# Designing a nanobody against a Pseudoalteromonas Up-regulated in Daf-2 domain-containing protein

Target sequence: MSKGNLNVSITNLTGETIYDVSFLHNYKNDAYNEGRTATIEKGETIGVGEVTFWTESENDAANFWWVQFEHFETYYASQLGKFNCELTIDDKTSDGAVRIIVTLDEMTVTPPVSDPKSTKIKATKR

Starting nanobody (both chains are numbered sequentially, without an antibody scheme): QVQLQESGGGLVQAGGSLRLSCTVSGRIPLAFTIGWFRQAAGKGREFVAAMSWLDGETYHTDSVKGRFTISKDSAKNTMYLQMNSLKPEDTAVYYCAHSRFPFLFGKEGVYDNWGQGTQVTVSS

Predicted starting complex, target first:
């Protein structure tokens, strides 16, 4: 089992300024990483933290990603617990970063080497 | 930034009741969780109960289920922990804490703003 660590950024492609932005990365039940920032202006990319993960895991269904943010009176979040975007040995050794890209209806996770994956973001009005 | 202020602690006999309050102020997001934790002398801090503010979902640790009730007054930005049928093992400093996540209720590491704590002492 080999430990990796990658920086994480969020890119705001919603077309709007977004507020109260957070991500969660969950590797195995009790291992999680999170990061947050108060504001991301439209079109900006902000570094929000880092993730620790393990490669060569024998039960490797464990790189789950989630995002939330607000715009006006509307709360936006992806679905917890269902969205896996794998991090690999090649990602670990790349010295690159994970980029989370958000629109109002989609989150895309782009590892430095591995293929990006996307999931829906759901809006909840106040 | 969110600020938290607890009140309502004190000394009570076993079998008695207390109500703790946690008032939330500052810049308050639409979705968040307020949790109660407690720490007895010489022990680690443990989760008691929490509420997801936006949807009102609650979670209680097993040892307080049926005895403790969590509720809110949205107009006052205040959460309440009603503690009934108190036992000496409930003696602890009780802290309210804020998490940006509307889940992970019992995961202490996701709570990033904490109140100062209020002492609850239950005598036998």
């Amino acid at each position: 089992m080999s430990k990796g660590n990658l920086n994480v950024s969020i890119t705001n492609l919603t077309g709007e300024t977004i507020y109260d932005v957070s991500f969660l990365h969950n590797y195995k039940n009790d291992a999680y990483n999170e990061g947050r920032t108060a504001t991301i202006e439209k079109g900006e990319t902000i570094g929000v933290g880092e993730v620790t993960f393990w490669t060569e895991s024998e039960n490797d269904a464990a790189n789950f990603w989630w995002v939330q943010f607000e715009h006006f009176e509307t709360y936006y979040a992806s679905q917890l617990g269902k969205f896996n975007c794998e991090l690999t040995i090649d990602d670990k050794t790349s010295d690159g970063a994970v980029r989370i890209i958000v629109t109002l209806d989609e989150m895309t996770v782009t590892p430095p080497v591995s293929d990006p994956k996307s999931t829906k973001i759901k809006a909840t009005k106040r | 930034q969110v600020q938290l202020q607890e009140s309502g602690g004190g000394l009570v006999q076993a079998g008695g009741s207390l109500r703790l309050s946690c008032t939330v102020s500052g810049r308050i997001p639409l979705a968040f969780t307020i949790g109660w934790f407690r720490q007895a002398a010489g022990k680690g801090r443990e989760f008691v109960a929490a509420m997801s503010w936006l949807d009102g979902e609650t979670y209680h640790t097993d040892s307080v289920k049926g005895r403790f009730t969590i509720s809110k007054d949205s107009a006052k930005n205040t959460m309440y922990l009603q503690m009934n049928s108190l036992k000496p093992e409930d003696t602890a400093v009780y802290y309210c804490a804020h998490s940006r996540f509307p889940f992970l209720f019992g995961k202490e590491g996701v709570y990033d703003n904490w109140g100062q704590g209020t002492q609850v002492t239950v005598s036998s």

All structures and binding effects here are model predictions, and experiments could show something different.

## CDR3 and the target's strands

Trial 1 makes two changes in CDR3, K107Y and V110Y. This variant is predicted to lose much of the starting design's affinity. Originally, K107 forms a salt bridge with target D30, and V110 rests against target Y32. The model cannot place the variant reliably, so there are no new contacts to inspect. Two bulky rings may crowd this patch, but their effects cannot be separated. The starting design remains the current lead.

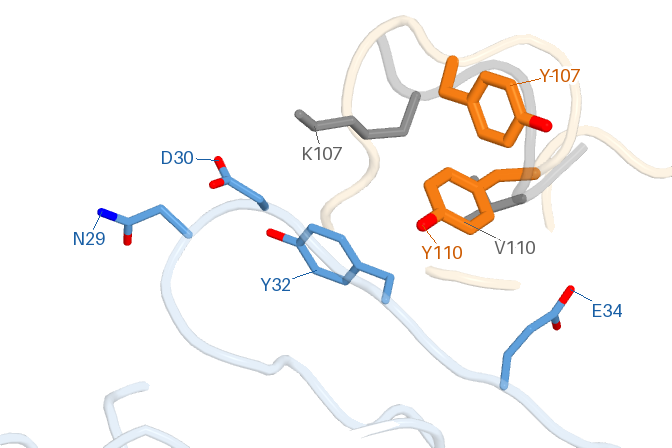
V110Y and K107Y near target N29, D30, Y32 and E34, with old side chains gray, new ones orange and target residues blue. Only one of the repeated predictions is pictured each time, with dashes for its possible hydrogen bonds; only those that persist from model to model count as bonds in the text.

Trial 2 pairs P102W with V110I, which together seem to enhance predicted affinity. P102 touches only target W66, whereas W102 lies against target Q68, F69 and Y75 and hydrogen-bonds to Q68 through the backbone. I110 keeps target Y32 and adds L24. The nanobody also repositions: its D55 pairs with target K122 and its R100 hydrogen-bonds to target S22, while CDR1 gives up links to target D20 and E70. Both changes enter the current lead.

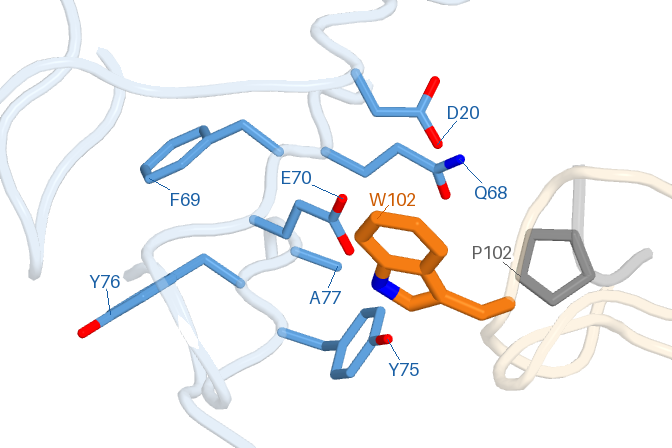
P102W among target Q68, F69, E70 and Y75.

Trial 3 reverses one of them with W102P, and the computed affinity declines sharply. Proline returns to target W66, the contacts of position 102 with Q68, F69 and Y75 vanish, and the nanobody moves, breaking the bridge between its D55 and target K122. Since I110 is still present, this isolates the value of tryptophan, whose broad ring probably covers surface that proline cannot reach. W102 stays.

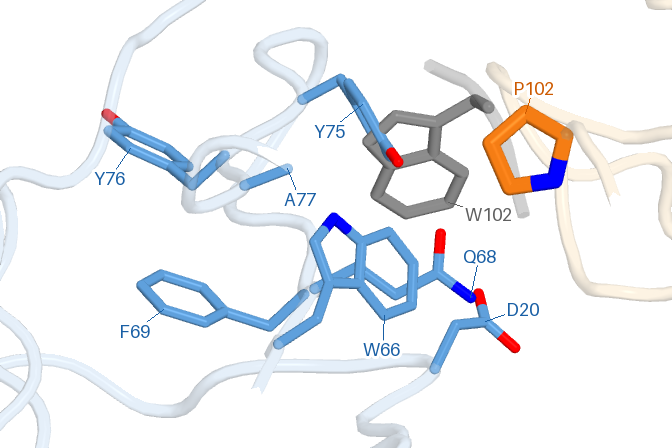
W102P beside target W66, Q68, F69 and Y75.

Trial 4 combines R100N with W102P. Benchmarked against the current lead, the variant ranks far lower for predicted binding. R100 normally bridges to target E34, hydrogen-bonds to target S22 and, through the backbone, Q68, and lies against target R36 despite their like charges. The variant has no dependable docking position. Because W102P is already costly alone, this says little about asparagine, and neither change is kept.

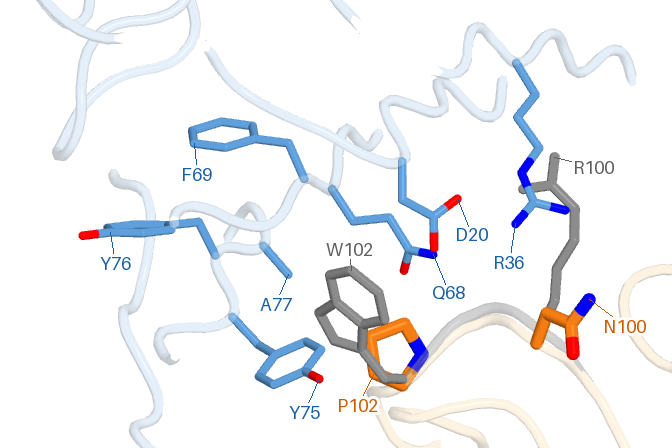
W102P and R100N, laid onto the earlier design's pose, near target R36, Q68, F69 and Y75.

Trial 5 builds F105W from the current lead, giving a much weaker predicted binder. F105 sits against target L24 and W66, but W105 holds no lasting contact. The nanobody reorients, and its W102 loses target Q68 and F69. The larger ring may fit poorly here and disturb the rest of the loop, so F105 is retained.

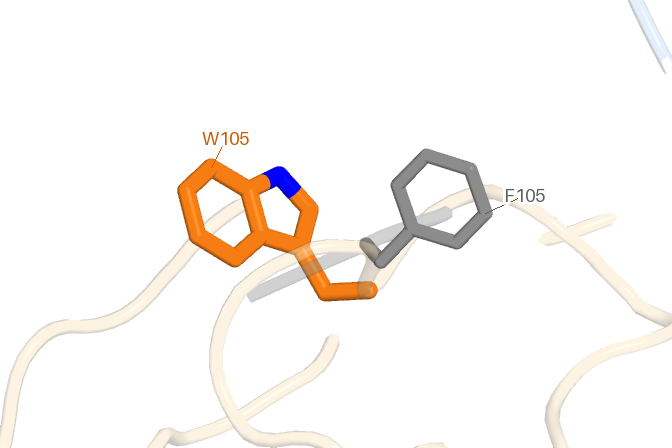
F105W, with the old binder laid onto the new pose and no target residue close enough to draw.

## CDR2 and the middle of CDR3

Trial 6 joins D55S in CDR2 to W102Y. The variant is expected to lose affinity heavily, and it is set aside. Serine cannot form the salt bridge that D55 makes with target K122, and tyrosine offers a smaller ring to target Q68, F69 and Y75. Either could matter, and with the variant's placement unresolved, the contacts cannot decide between them.

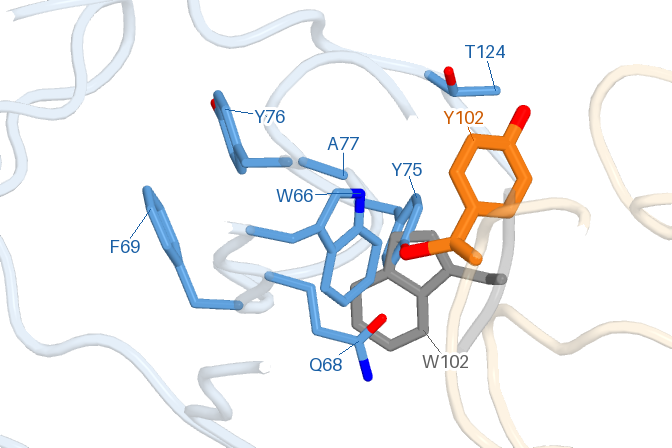
W102Y near target W66, Q68, F69 and Y75.

Trial 7 introduces F103D and F105N, which seem to diminish predicted affinity greatly. In the current lead, F103 meets target A77 and L80, while F105 meets target L24 and W66. No convincing complex emerges for the variant. These target side chains are nonpolar, so they would offer little in return for stripping water from aspartate and asparagine. Both phenylalanines stay.

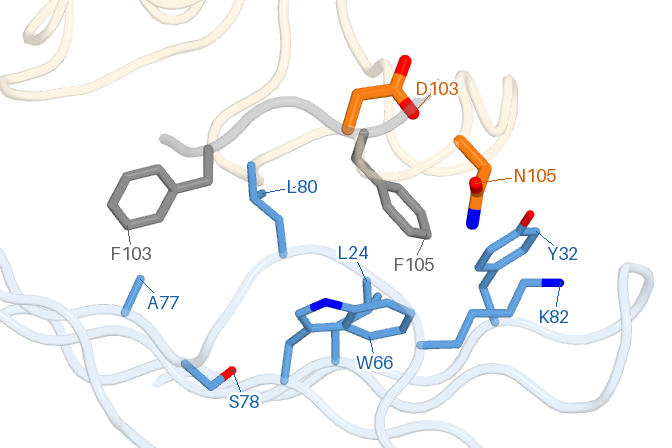
F103D and F105N, laid onto the earlier design's pose, near target L24, W66, A77 and L80.

Trial 8 tests L54F with R100Y, and the modelled affinity falls steeply. L54 fits against target Y75 and T124, while R100 supplies the polar links to target S22 and E34. The model finds no trustworthy arrangement for the variant. Tyrosine cannot replace arginine's charge, a plausible cause, although the bulkier F54 may contribute. The current lead is unchanged.

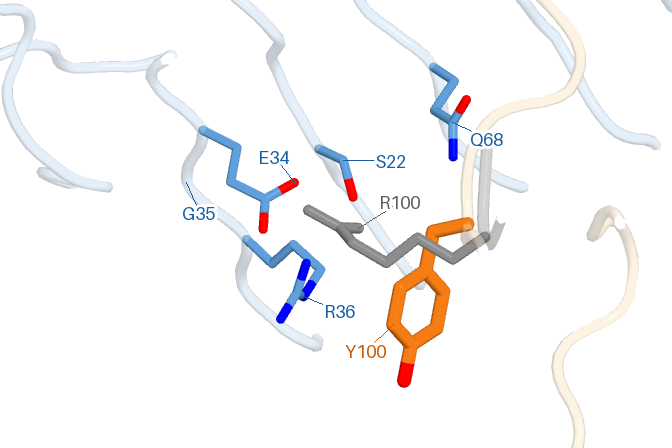
R100Y near target S22, E34, R36 and Q68.

## CDR3 beside target Y32

Trial 9 makes the single change K107M, which ranks higher than the current lead for predicted binding. By this stage, K107 hydrogen-bonds to target N29 and leans on Y32. Methionine gives up the hydrogen bond but keeps Y32, suggesting that a flexible, uncharged chain suits this aromatic neighbor. The loop's contacts also change: W102 gains target E70, F103 gains T124 and L104 gains W66, while F105 leaves L24 and W66. M107 is carried forward.

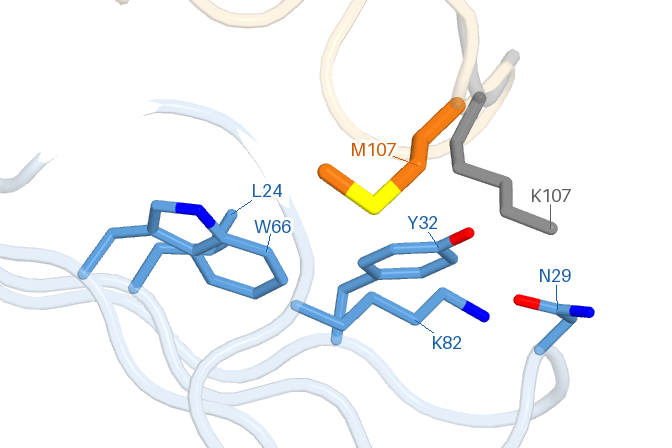
K107M near target N29, Y32 and K82.

Trial 10 builds F105W and G109S into the new current lead, producing a weaker predicted binder. F105 now only grazes target L80, and W105 again finds no stable partner. S109 makes fuller contact with target Y32 than glycine does, yet the pair still loses. Tryptophan at 105 is a reasonable suspect after trial 5, though serine's share is unknown. Neither is adopted.

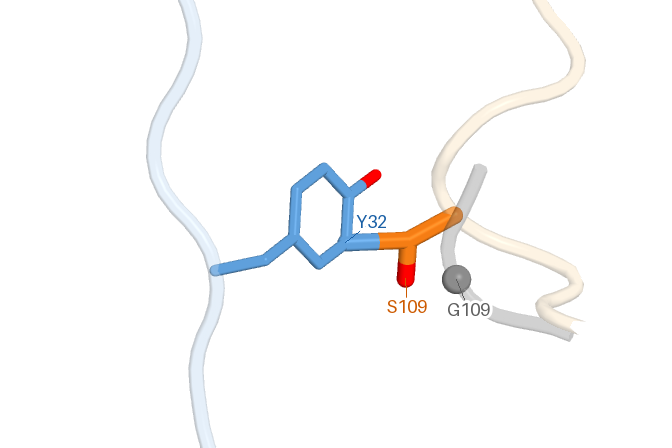
G109S beside target Y32.

## CDR1 and the core of CDR3

Trial 11 places P29R in CDR1. The variant is predicted to lose a great deal of affinity. P29 has no consistent target contact, whereas R29 forms salt bridges with target D20 and E70. Meanwhile, W102 gains target A77 but loses F69 and E70, and F103 loses target T124. Exposed salt bridges often yield little energy, and these may not repay the disturbance to CDR3 or the loss of proline's rigidity. P29 stays.

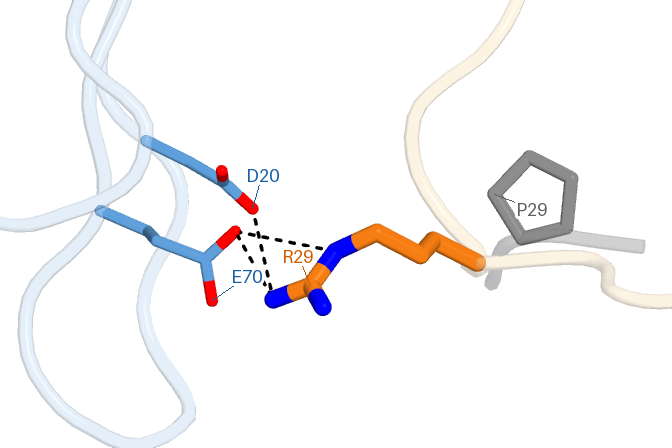
P29R beside target D20 and E70.

Trial 12 couples R100H with F101K, and the pair seems to diminish predicted affinity severely. Alongside the polar network of R100, F101 covers target S22, F23, L24, E34 and Q68. The variant cannot be positioned with any certainty. Histidine is shorter than arginine and mostly neutral, while lysine puts a charge where a ring sat, so both are plausible liabilities. Both are discarded.

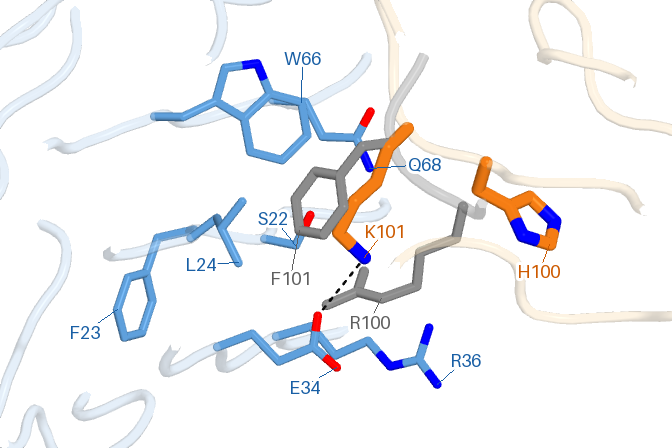
F101K and R100H near target S22, L24, E34, R36 and Q68.

Trial 13 tries L104M with G109V, and the computed affinity declines. M104 keeps leucine's contact with target W66 and adds L24, while V109 settles against target Y32, which glycine only brushes. The sole contact lost is between F101 and target F23, so the contacts do not readily explain the result. Branched valine might strain a backbone suited to glycine. The current lead stands.

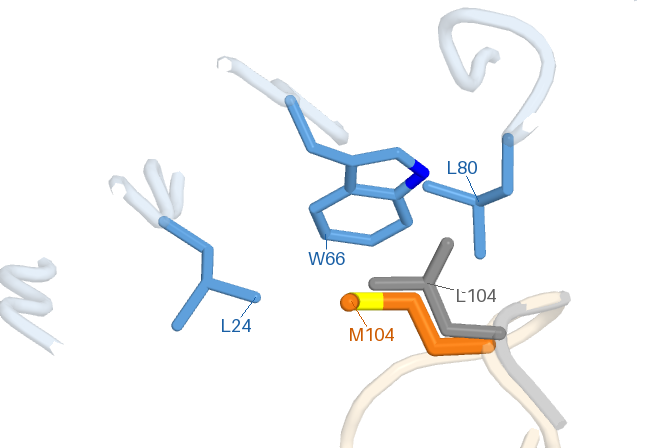
L104M near target L24, W66 and L80.

Trial 14 brings together W102Q and L104S. Against the current lead, the variant ranks far lower for predicted binding. Q102 touches target Y75 and makes a backbone hydrogen bond to it, but abandons Q68, F69 and E70. S104 leaves target W66 and merely skims L80. Smaller polar side chains apparently cannot replace the surface that these hydrophobic ones cover, and neither is kept.

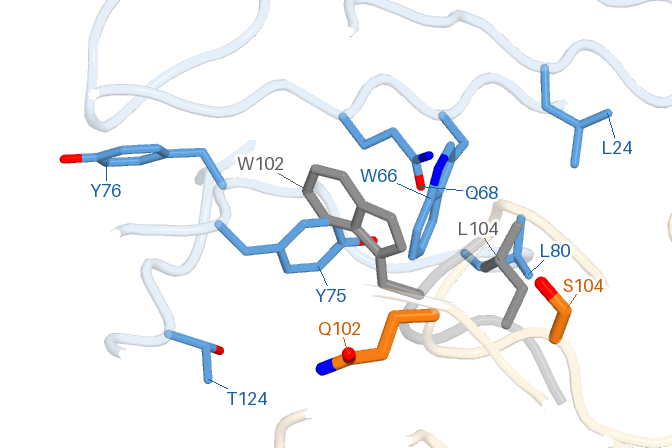
W102Q and L104S near target W66, Q68, Y75 and L80.

## The surface around target Y75

Trial 15 builds L54S and W102Y from the current lead, and the result is a far weaker predicted binder. S54 loses target Y75 and only just reaches T124 and K125. Y102 preserves the backbone bond to target Q68 and the contact with Y75, but trades F69 and E70 for Y76 and A77. An aromatic ring at 102 may therefore not be enough, although the shortened residue 54 confounds the comparison. Both changes are dropped.

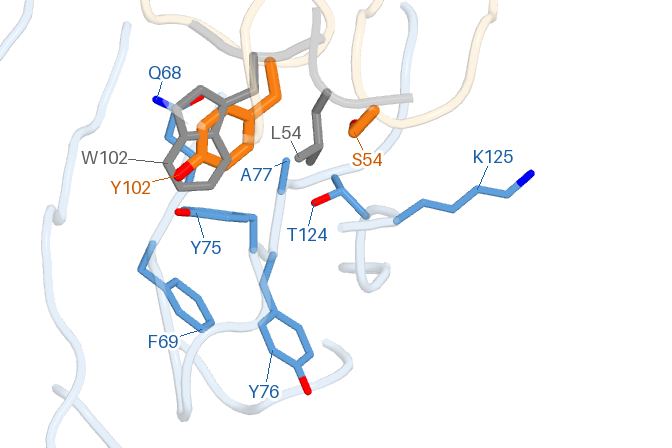
W102Y and L54S near target Q68, F69, Y75 and T124.

Trial 16 combines L54T with G109S, and the variant is expected to lose affinity by a wide margin. Threonine, like serine, loses target Y75 and scarcely reaches T124. S109 remains as marginal to target Y32 as glycine, and F101 loses target F23. Leucine's nonpolar reach probably matters, but every variant replacing G109 has also fared worse, so neither change can be singled out. L54 and G109 remain.

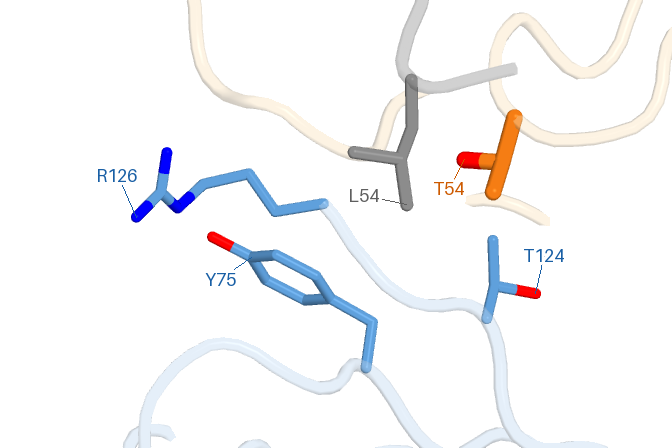
L54T near target Y75, T124 and R126.

Trial 17 pairs L30F in CDR1 with I110V, and together they seem to enhance predicted affinity. L30 touches only target R126, whereas F30 reaches Y75 as well. V110 keeps isoleucine's partners, target L24 and Y32. Elsewhere, F103 trades target T124 for K122, L104 gains G81, M107 gains K82, and F101 loses S22. The added aromatic contact is an attractive explanation, but no variant isolates it. Both changes pass into the current lead.

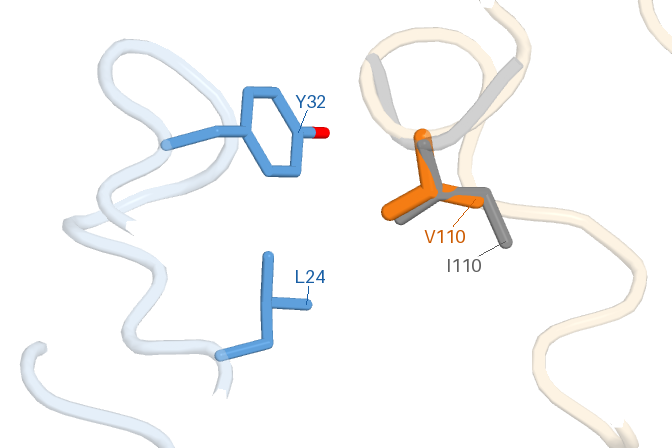
I110V beside target L24 and Y32.

Trial 18 applies F30Y and L54H, and the modelled affinity declines. Y30 still meets target Y75 and R126, and H54 still meets target Y75 and T124. Farther away, F101 and F103 lose target W66 and W102 loses E70, while F105 gains L80 and M107 gains W66. The more polar rings may subtly alter how the nanobody sits, but their own contacts do not explain the loss. Neither is retained.

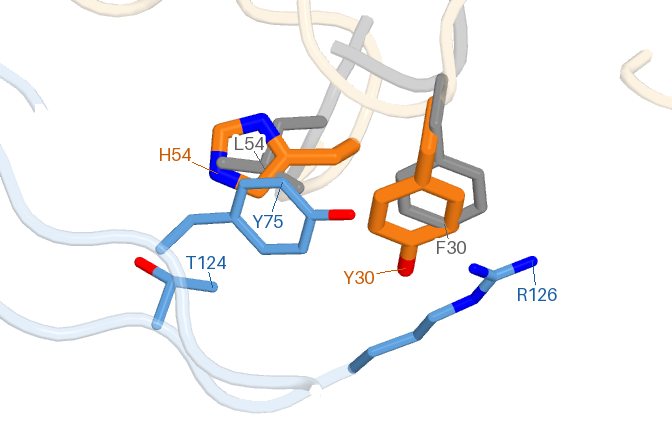
F30Y and L54H near target Y75, T124 and R126.

## The interface as a whole

The best design is the one from trial 17. It differs from the start by L30F, P102W and K107M, with position 110 back at valine. Its predicted binding is far better than the starting design's, and its interface is modelled with confidence.

Final sequence: QVQLQESGGGLVQAGGSLRLSCTVSGRIPFAFTIGWFRQAAGKGREFVAAMSWLDGETYHTDSVKGRFTISKDSAKNTMYLQMNSLKPEDTAVYYCAHSRFWFLFGMEGVYDNWGQGTQVTVSS

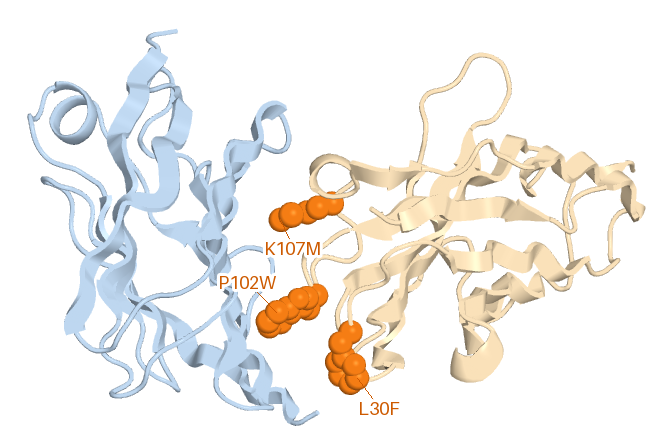
The final complex, with the target pale blue, the nanobody pale orange and side chains that differ from the start as orange spheres.

The predictions favor a largely hydrophobic CDR3 laid across the target's strands. Tryptophan at 102, against target Q68, F69, E70 and Y75, has the clearest support. F101, F103 and L104 gather around target W66, while R100 provides a long, positive side chain for target E34 and S22, though these positions were changed only in pairs. Beside target Y32, the model prefers methionine to lysine at 107 and accommodates valine or isoleucine at 110.

Outside CDR3, the predictions favor nonpolar F30 and L54 against target Y75, and the final design has an acidic residue, E57, paired with target K122. They disfavor small or polar replacements in the hydrophobic stretch of CDR3, tryptophan at 105 and arginine at 29, and give no reason to replace G109. Above all, they favor preserving the fit of CDR3, since a new salt bridge or contact elsewhere can accompany weaker predicted binding.